# Side-chain swaps in a minibinder against Hda

The starting design was a helical minibinder of 63 residues, modelled against the DnaA-homolog protein Hda from Gammaproteobacteria. All structures and binding outcomes described here came from computation, and none was measured.

Target sequence, possibly a single domain of Hda: MASRLDWGQIYKLQPLSDEDKLQALQLRARLRGFEMPEDVCRFLLKRLDREMRSLFMTLDQLDRASITAQRKLTIPFVKEILKL

Starting binder sequence: HLSKRERLEALIDALDDFMLKFLQGKDVSRIVQKVKNMLKREKDPELRNKIKMVLKLFKKKMQ

In silico complex, binder last:
Amino acid sequence: MASRLDWGQIYKLQPLSDEDKLQALQLRARLRGFEMPEDVCRFLLKRLDREMRSLFMTLDQLDRASITAQRKLTIPFVKEILKL
Amino acid sequence: HLSKRERLEALIDALDDFMLKFLQGKDVSRIVQKVKNMLKREKDPELRNKIKMVLKLFKKKMQ
Repeated sequence: MASRLDWGQIYKLQPLSDEDKLQALQLRARLRGFEMPEDVCRFLLKRLDREMRSLFMTLDQLDRASITAQRKLTIPFVKEILKL
Repeated sequence: HLSKRERLEALIDALDDFMLKFLQGKDVSRIVQKVKNMLKREKDPELRNKIKMVLKLFKKKMQ
């Protein structure tokens, strides 16, 4: 396991974890049967609580809203749903 | 005796748990084995493909 906790994971986690979060968001959307565009994913990572469980819950909310409204997930639509 | 939906939800929960533990630097081996066992038992082609996608992501992160 990680034997170097003092050099990388405690002090500099955010830049390395953002790409991991992006990949996880896109896969989680695909498991639900939809595509989350990369620009929407990056917008969410910038503007919202970046804790992964909150991001996954937000993704599920957007999927349901997109289906209900029969609209694509674009940044303007996402802002409308999330009241940004 | 889980439905297809319940099995998909279990897969999604395992992905969520993996990502939370992985980002915290915690041991993920039990979660990986759980998903491998899901693949062994799963017969639905669509769900098998989704399980393989999750395992591919796990393998990539663990390299």

The binder rested its first and third helices on a largely helical surface of Hda. Along helix 1, Ile12, Leu15, Met19 and Leu23 supplied nonpolar contacts, while Glu9 and Asp16 formed salt bridges with target Arg32 and Arg28, respectively. From helix 3, Met53, Val54 and Leu57 covered the patch around target Leu27 and Leu31. On either side of them, binder Lys50 hydrogen-bonded to the backbone of target Leu31, and binder Lys61 engaged target Asp20 and Gln23.

## 1. M53F

The M53F variant was predicted to lose affinity relative to the starting design. Binder Met53, in helix 3, had lain against target Leu27 and Arg30, but with phenylalanine the binder could not be placed reliably. A rigid ring may fit this site less well than a flexible chain, and methionine stayed.

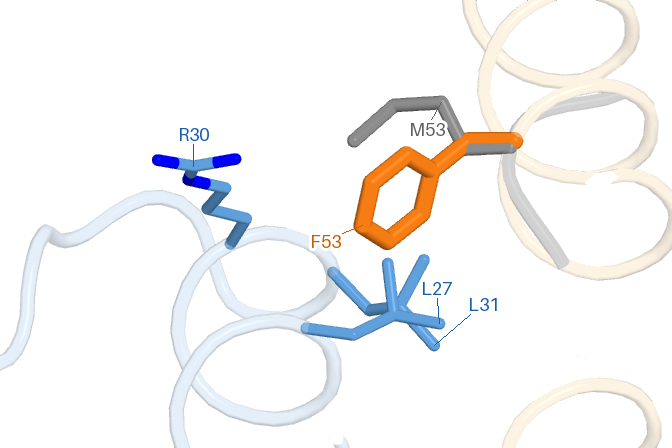
M53F is shown near target Leu27, Arg30 and Leu31, with the old side chain gray, the new one orange and target residues blue. Only one of the repeated predictions is pictured each time, with dashes for its possible hydrogen bonds; a bond that most other predictions lack is treated as absent in the text.

## 2. D27M

With D27M introduced, binding was expected to weaken. Asp27 sat in a binder loop without lasting contact with Hda, and the variant's placement was uncertain. The contacts did not explain the loss, and the swap was dropped.

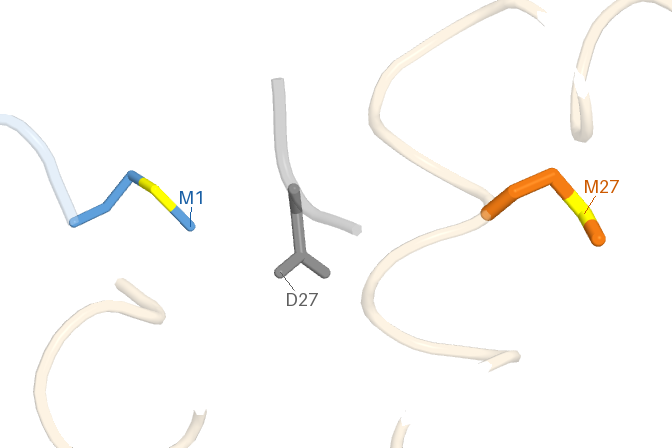
D27M is shown with target Met1.

## 3. L8V

L8V left the binder about as potent, by prediction, as the best design so far. Leu8 in helix 1 only grazed target Leu31, so a shorter side chain may have had little to lose, although the variant gave no dependable pose to confirm this. Leucine was retained.

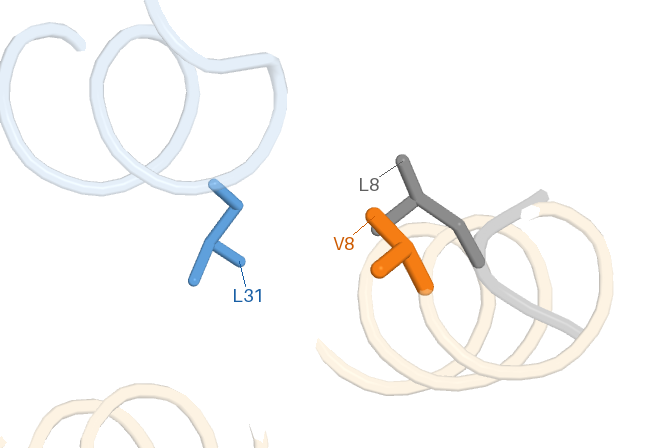
L8V is shown beside target Leu31.

## 4. L20I

For L20I, the computed binding outlook was strongly positive. Leu20 in helix 1 had brushed target Glu51, Met52 and Arg53, whereas isoleucine brushed only Arg53. Isoleucine is equally large but branches nearer the backbone, which might suit this spot, yet such light contacts did not account for so large a gain. This variant became the best design so far.

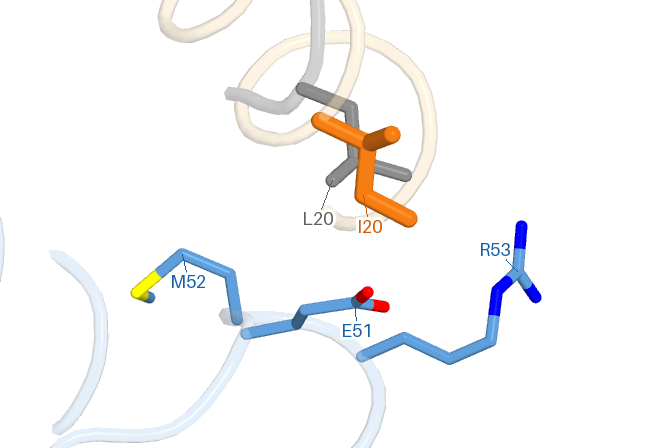
L20I is shown with target Glu51, Met52 and Arg53.

## 5. D16F

Against the best design so far, D16F was predicted to lose heavily on binding. Asp16 in helix 1 had formed a salt bridge with target Arg28 and rested against target Phe56. The variant had no reliable pose, plausibly because phenylalanine removed the charge pairing and added bulk. Aspartate stayed.

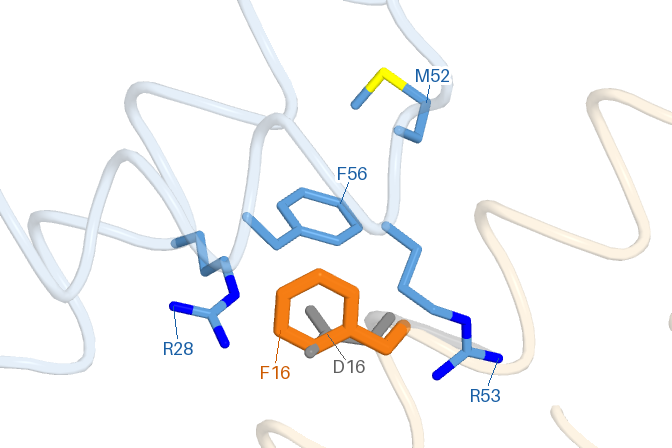
D16F is shown among target Arg28, Met52, Arg53 and Phe56.

## 6. I12D

The I12D variant was predicted to lose a great deal of affinity and was set aside. Ile12 in helix 1 had nestled against target Arg28, Leu31 and Arg32, while the variant could not be positioned with confidence. Nearby arginines might seem to invite an acid, but their hydrocarbon stems, together with the leucine, probably offered a nonpolar surface.

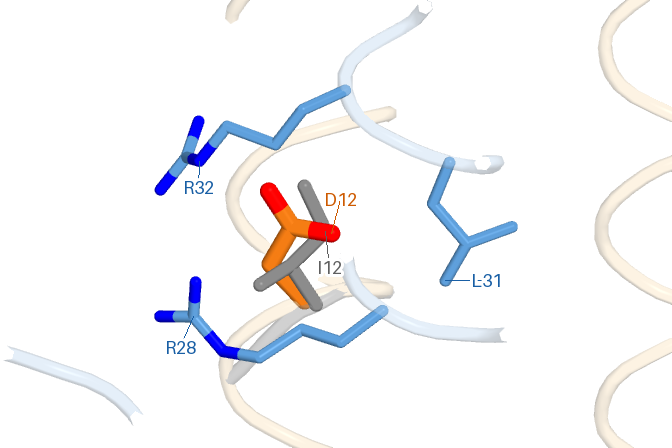
I12D is shown with target Arg28, Leu31 and Arg32.

## 7. M53Y

When M53Y was introduced, modelled binding weakened sharply. In the best design so far, binder Met53 lay against target Leu27, and tyrosine left the binding mode unresolved. As with phenylalanine, the result suggested that an aromatic ring was poorly accommodated, and methionine again remained.

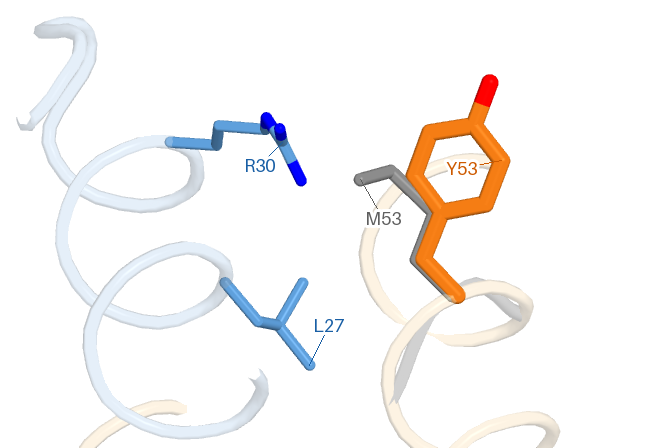
M53Y is shown near target Leu27 and Arg30.

## 8. L8Y

L8Y was predicted to render the binder far less potent and was not kept. Tyrosine, like leucine, only skimmed target Leu31, but the contacts of helix 3 changed. Binder Leu57 gained packing against target Ala24, and binder Lys60 replaced Lys61 as the hydrogen-bond partner of target Gln23. Binder Lys50 also lost its bond to the backbone of target Leu31. Since valine had been tolerated, the larger ring may have disturbed how the helices sat.

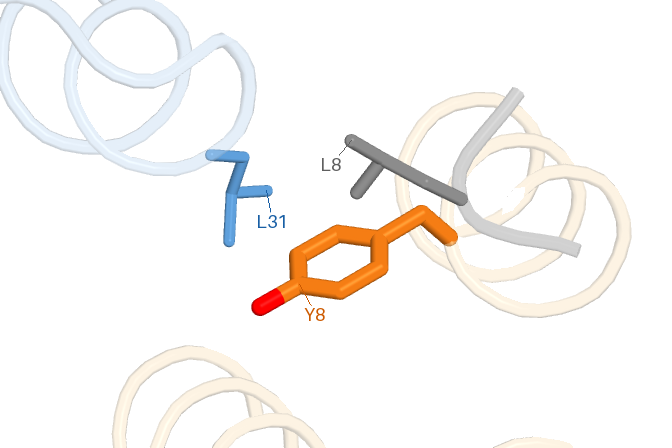
L8Y is shown beside target Leu31.

## 9. I12P

The predicted outlook for I12P was strongly negative. Proline still met target Arg28, Leu31 and Arg32, but the binder shifted and its Lys50 lost the hydrogen bond to the target backbone. Proline lacks the amide hydrogen needed within a helix, so it probably distorted helix 1. Isoleucine was retained.

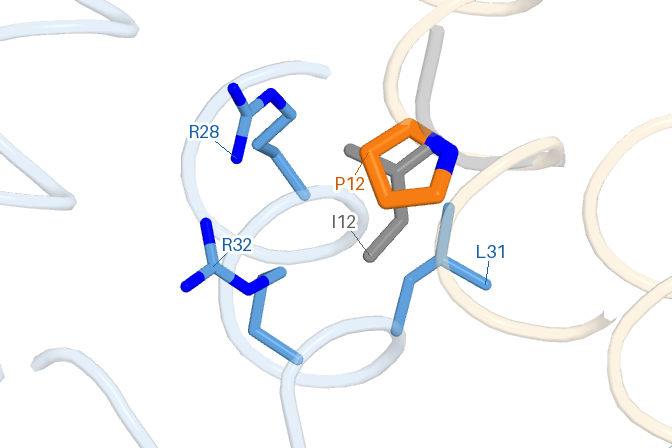
I12P is shown with target Arg28, Leu31 and Arg32.

## 10. F22L

Against the best design so far, F22L roughly tied on computed binding. Phe22 in helix 1 had made no consistent contact with Hda, whereas leucine reached Leu16 in a target loop. The added nonpolar contact brought no clear advantage, and phenylalanine stayed.

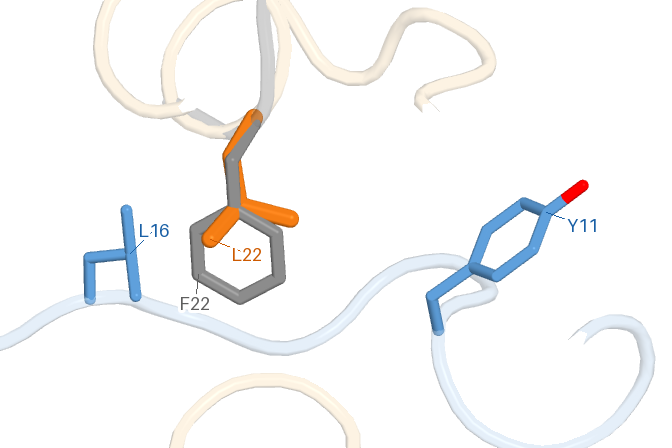
F22L is shown with target Tyr11 and Leu16.

## 11. L23S

The L23S variant was predicted to gain affinity. Leu23 in helix 1 had leaned on target Lys21 and Met52. Serine lay against target Leu16 instead, and binder Met19 gained a contact with that same leucine. The smaller side chain may have let this end of the helix settle against the target loop. L23S was carried forward with L20I.

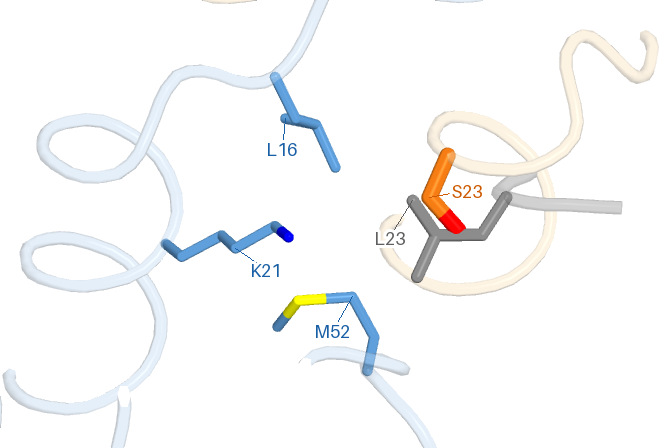
L23S is shown with target Leu16, Lys21 and Met52.

## 12. D16Q

With D16Q in the binder, binding was expected to weaken greatly. Glutamine preserved the contact with target Phe56 and hydrogen-bonded to target Arg28, but a neutral amide cannot form a salt bridge. Together with D16F, this suggested that the negative charge mattered and that polarity alone was insufficient. Aspartate was kept.

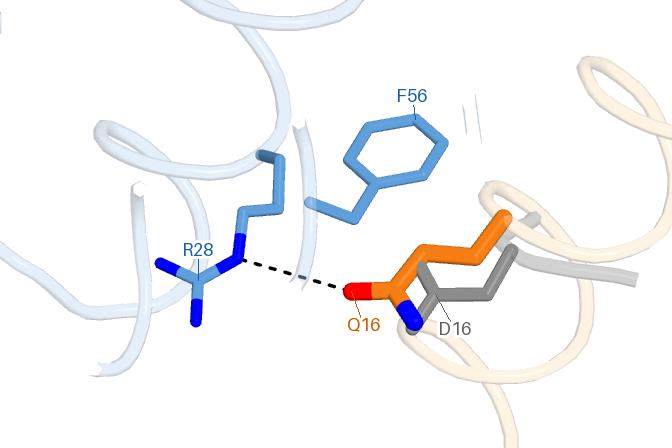
D16Q is shown beside target Arg28 and Phe56.

## 13. I12L

I12L made the binder far less potent in the prediction and was rejected. Leucine touched target Arg28, Leu31 and Arg32 just as isoleucine had, so the contacts offered no explanation. Because the side chains are isomers, the position of the branch may have governed how closely they fitted.

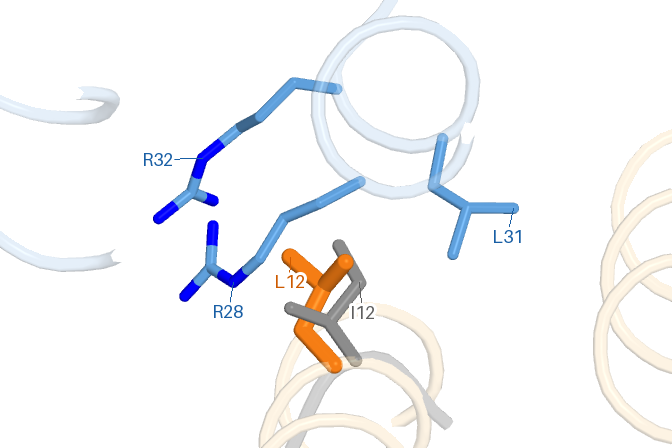
I12L is shown with target Arg28, Leu31 and Arg32.

## 14. K60Q

For K60Q, the modelled binding outlook was neutral. Lysine and glutamine alike made only glancing contact from helix 3 with target Gln23, consistent with a peripheral position where charge mattered little. Binder Leu57 gained packing against Gln23 without evident benefit, and the swap was not adopted.

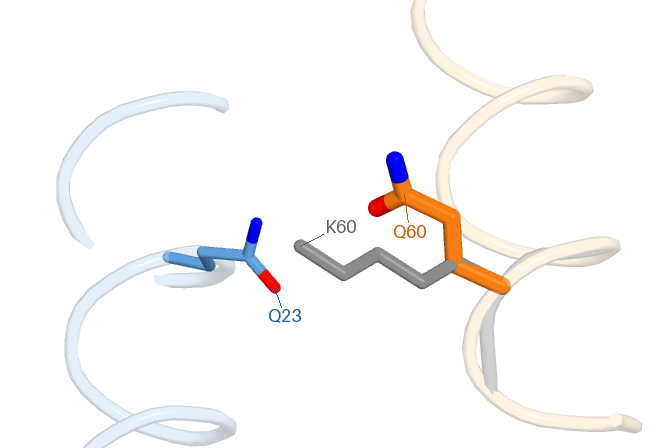
K60Q is shown near target Gln23.

## 15. F22W

Against the best design so far, F22W was predicted to finish about level. Binder Phe22 by now rested on target Leu16. Tryptophan extended to target Leu13 and Asp20 as well and hydrogen-bonded to the backbone of target Gln14. Binder Val28 also met target Leu13, while binder Ser29 and Val32 met target Tyr11. However, binder Met19 and Ser23 both lost target Leu16, so gains and losses may have cancelled. Phenylalanine remained.

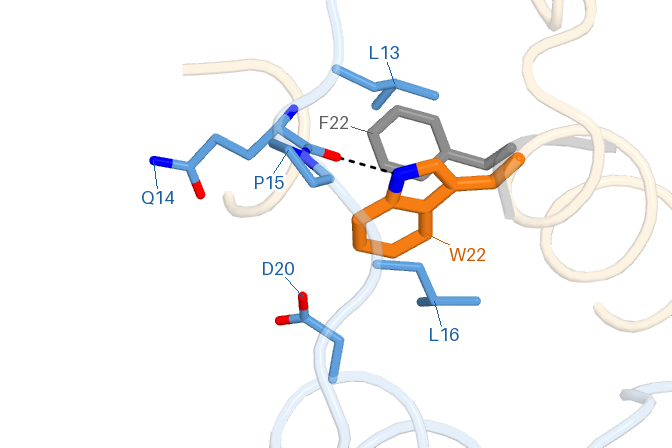
F22W is shown with target Leu13, Gln14, Pro15, Leu16 and Asp20.

## 16. L15F

The L15F variant was computed to gain affinity. Leu15 in helix 1 had contacted target Leu27 and Arg28. Phenylalanine kept these partners and added target Ala24, Leu31 and Phe56, suggesting that the ring filled a nonpolar hollow more completely. The swap joined L20I and L23S in the best design so far.

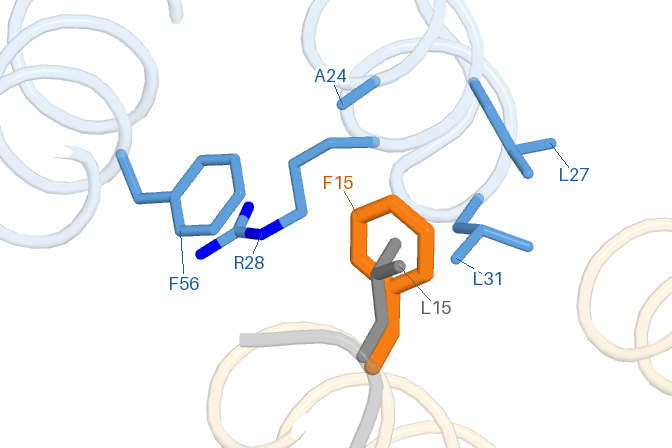
L15F is shown among target Ala24, Leu27, Arg28, Leu31 and Phe56.

## 17. I12L

When I12L was introduced again, now alongside binder Phe15, predicted binding weakened, though less severely than before. Leucine once more met target Arg28, Leu31 and Arg32, leaving the loss unexplained by contacts alone. A penalty in both backgrounds pointed to a preference for the shape of isoleucine, which stayed.

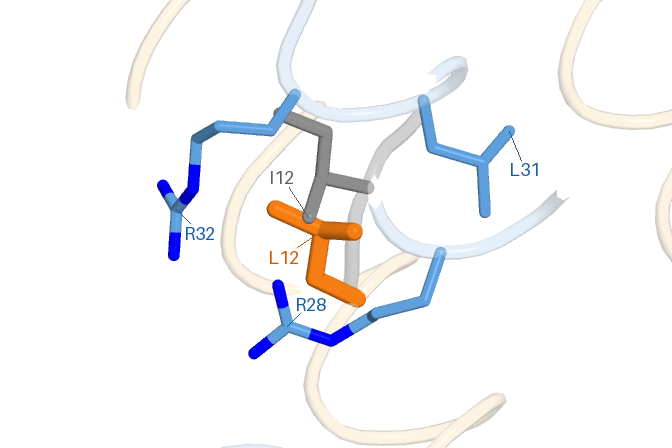
I12L is shown beside target Arg28, Leu31 and Arg32.

## The final design and what Hda wants from a binder

The best design overall carried L15F, L20I and L23S. It was predicted to bind far better than the starting design, with a confidently modelled interface.

Final binder sequence: HLSKRERLEALIDAFDDFMIKFSQGKDVSRIVQKVKNMLKREKDPELRNKIKMVLKLFKKKMQ

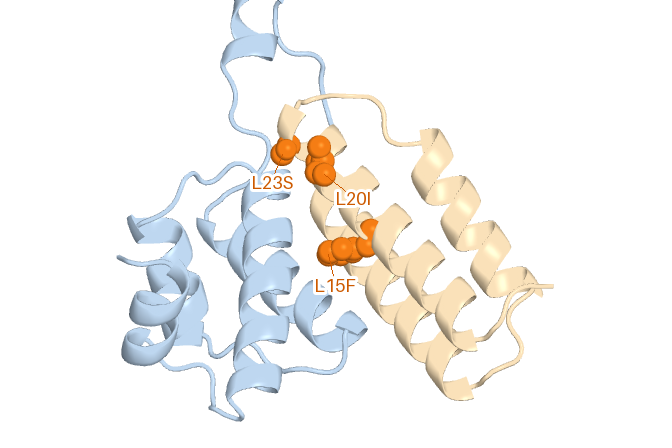
The final complex is shown with the target pale blue, the binder pale orange and the side chains that differ from the start as orange spheres.

The predictions favored a nonpolar core on binder helix 1, with isoleucine at position 12 against target Leu31 and its neighboring arginines, and phenylalanine at 15 reaching target Ala24 and Phe56. Beside this core they favored aspartate at 16, paired with target Arg28. Farther along, they preferred isoleucine at 20, which in the final model lay against target Met52 and Arg53, and a small serine at 23, which joined binder Met19 and Phe22 around target Leu16.

On helix 3, flexible methionine was preferred at 53, covering target Leu27 and Leu31 together with binder Val54 and Leu57. The polar contacts of binder Glu9, Lys50 and Lys61 were present in the final model, although no swap tested them directly. Positions 22 and 60 tolerated the replacements tried.

The predictions argued against aromatic rings at binder position 53, tyrosine at 8, methionine in place of the loop's Asp27, and loss of the negative charge at 16. At position 12 they disfavored an acid, a helix-breaking proline and even the closely related leucine.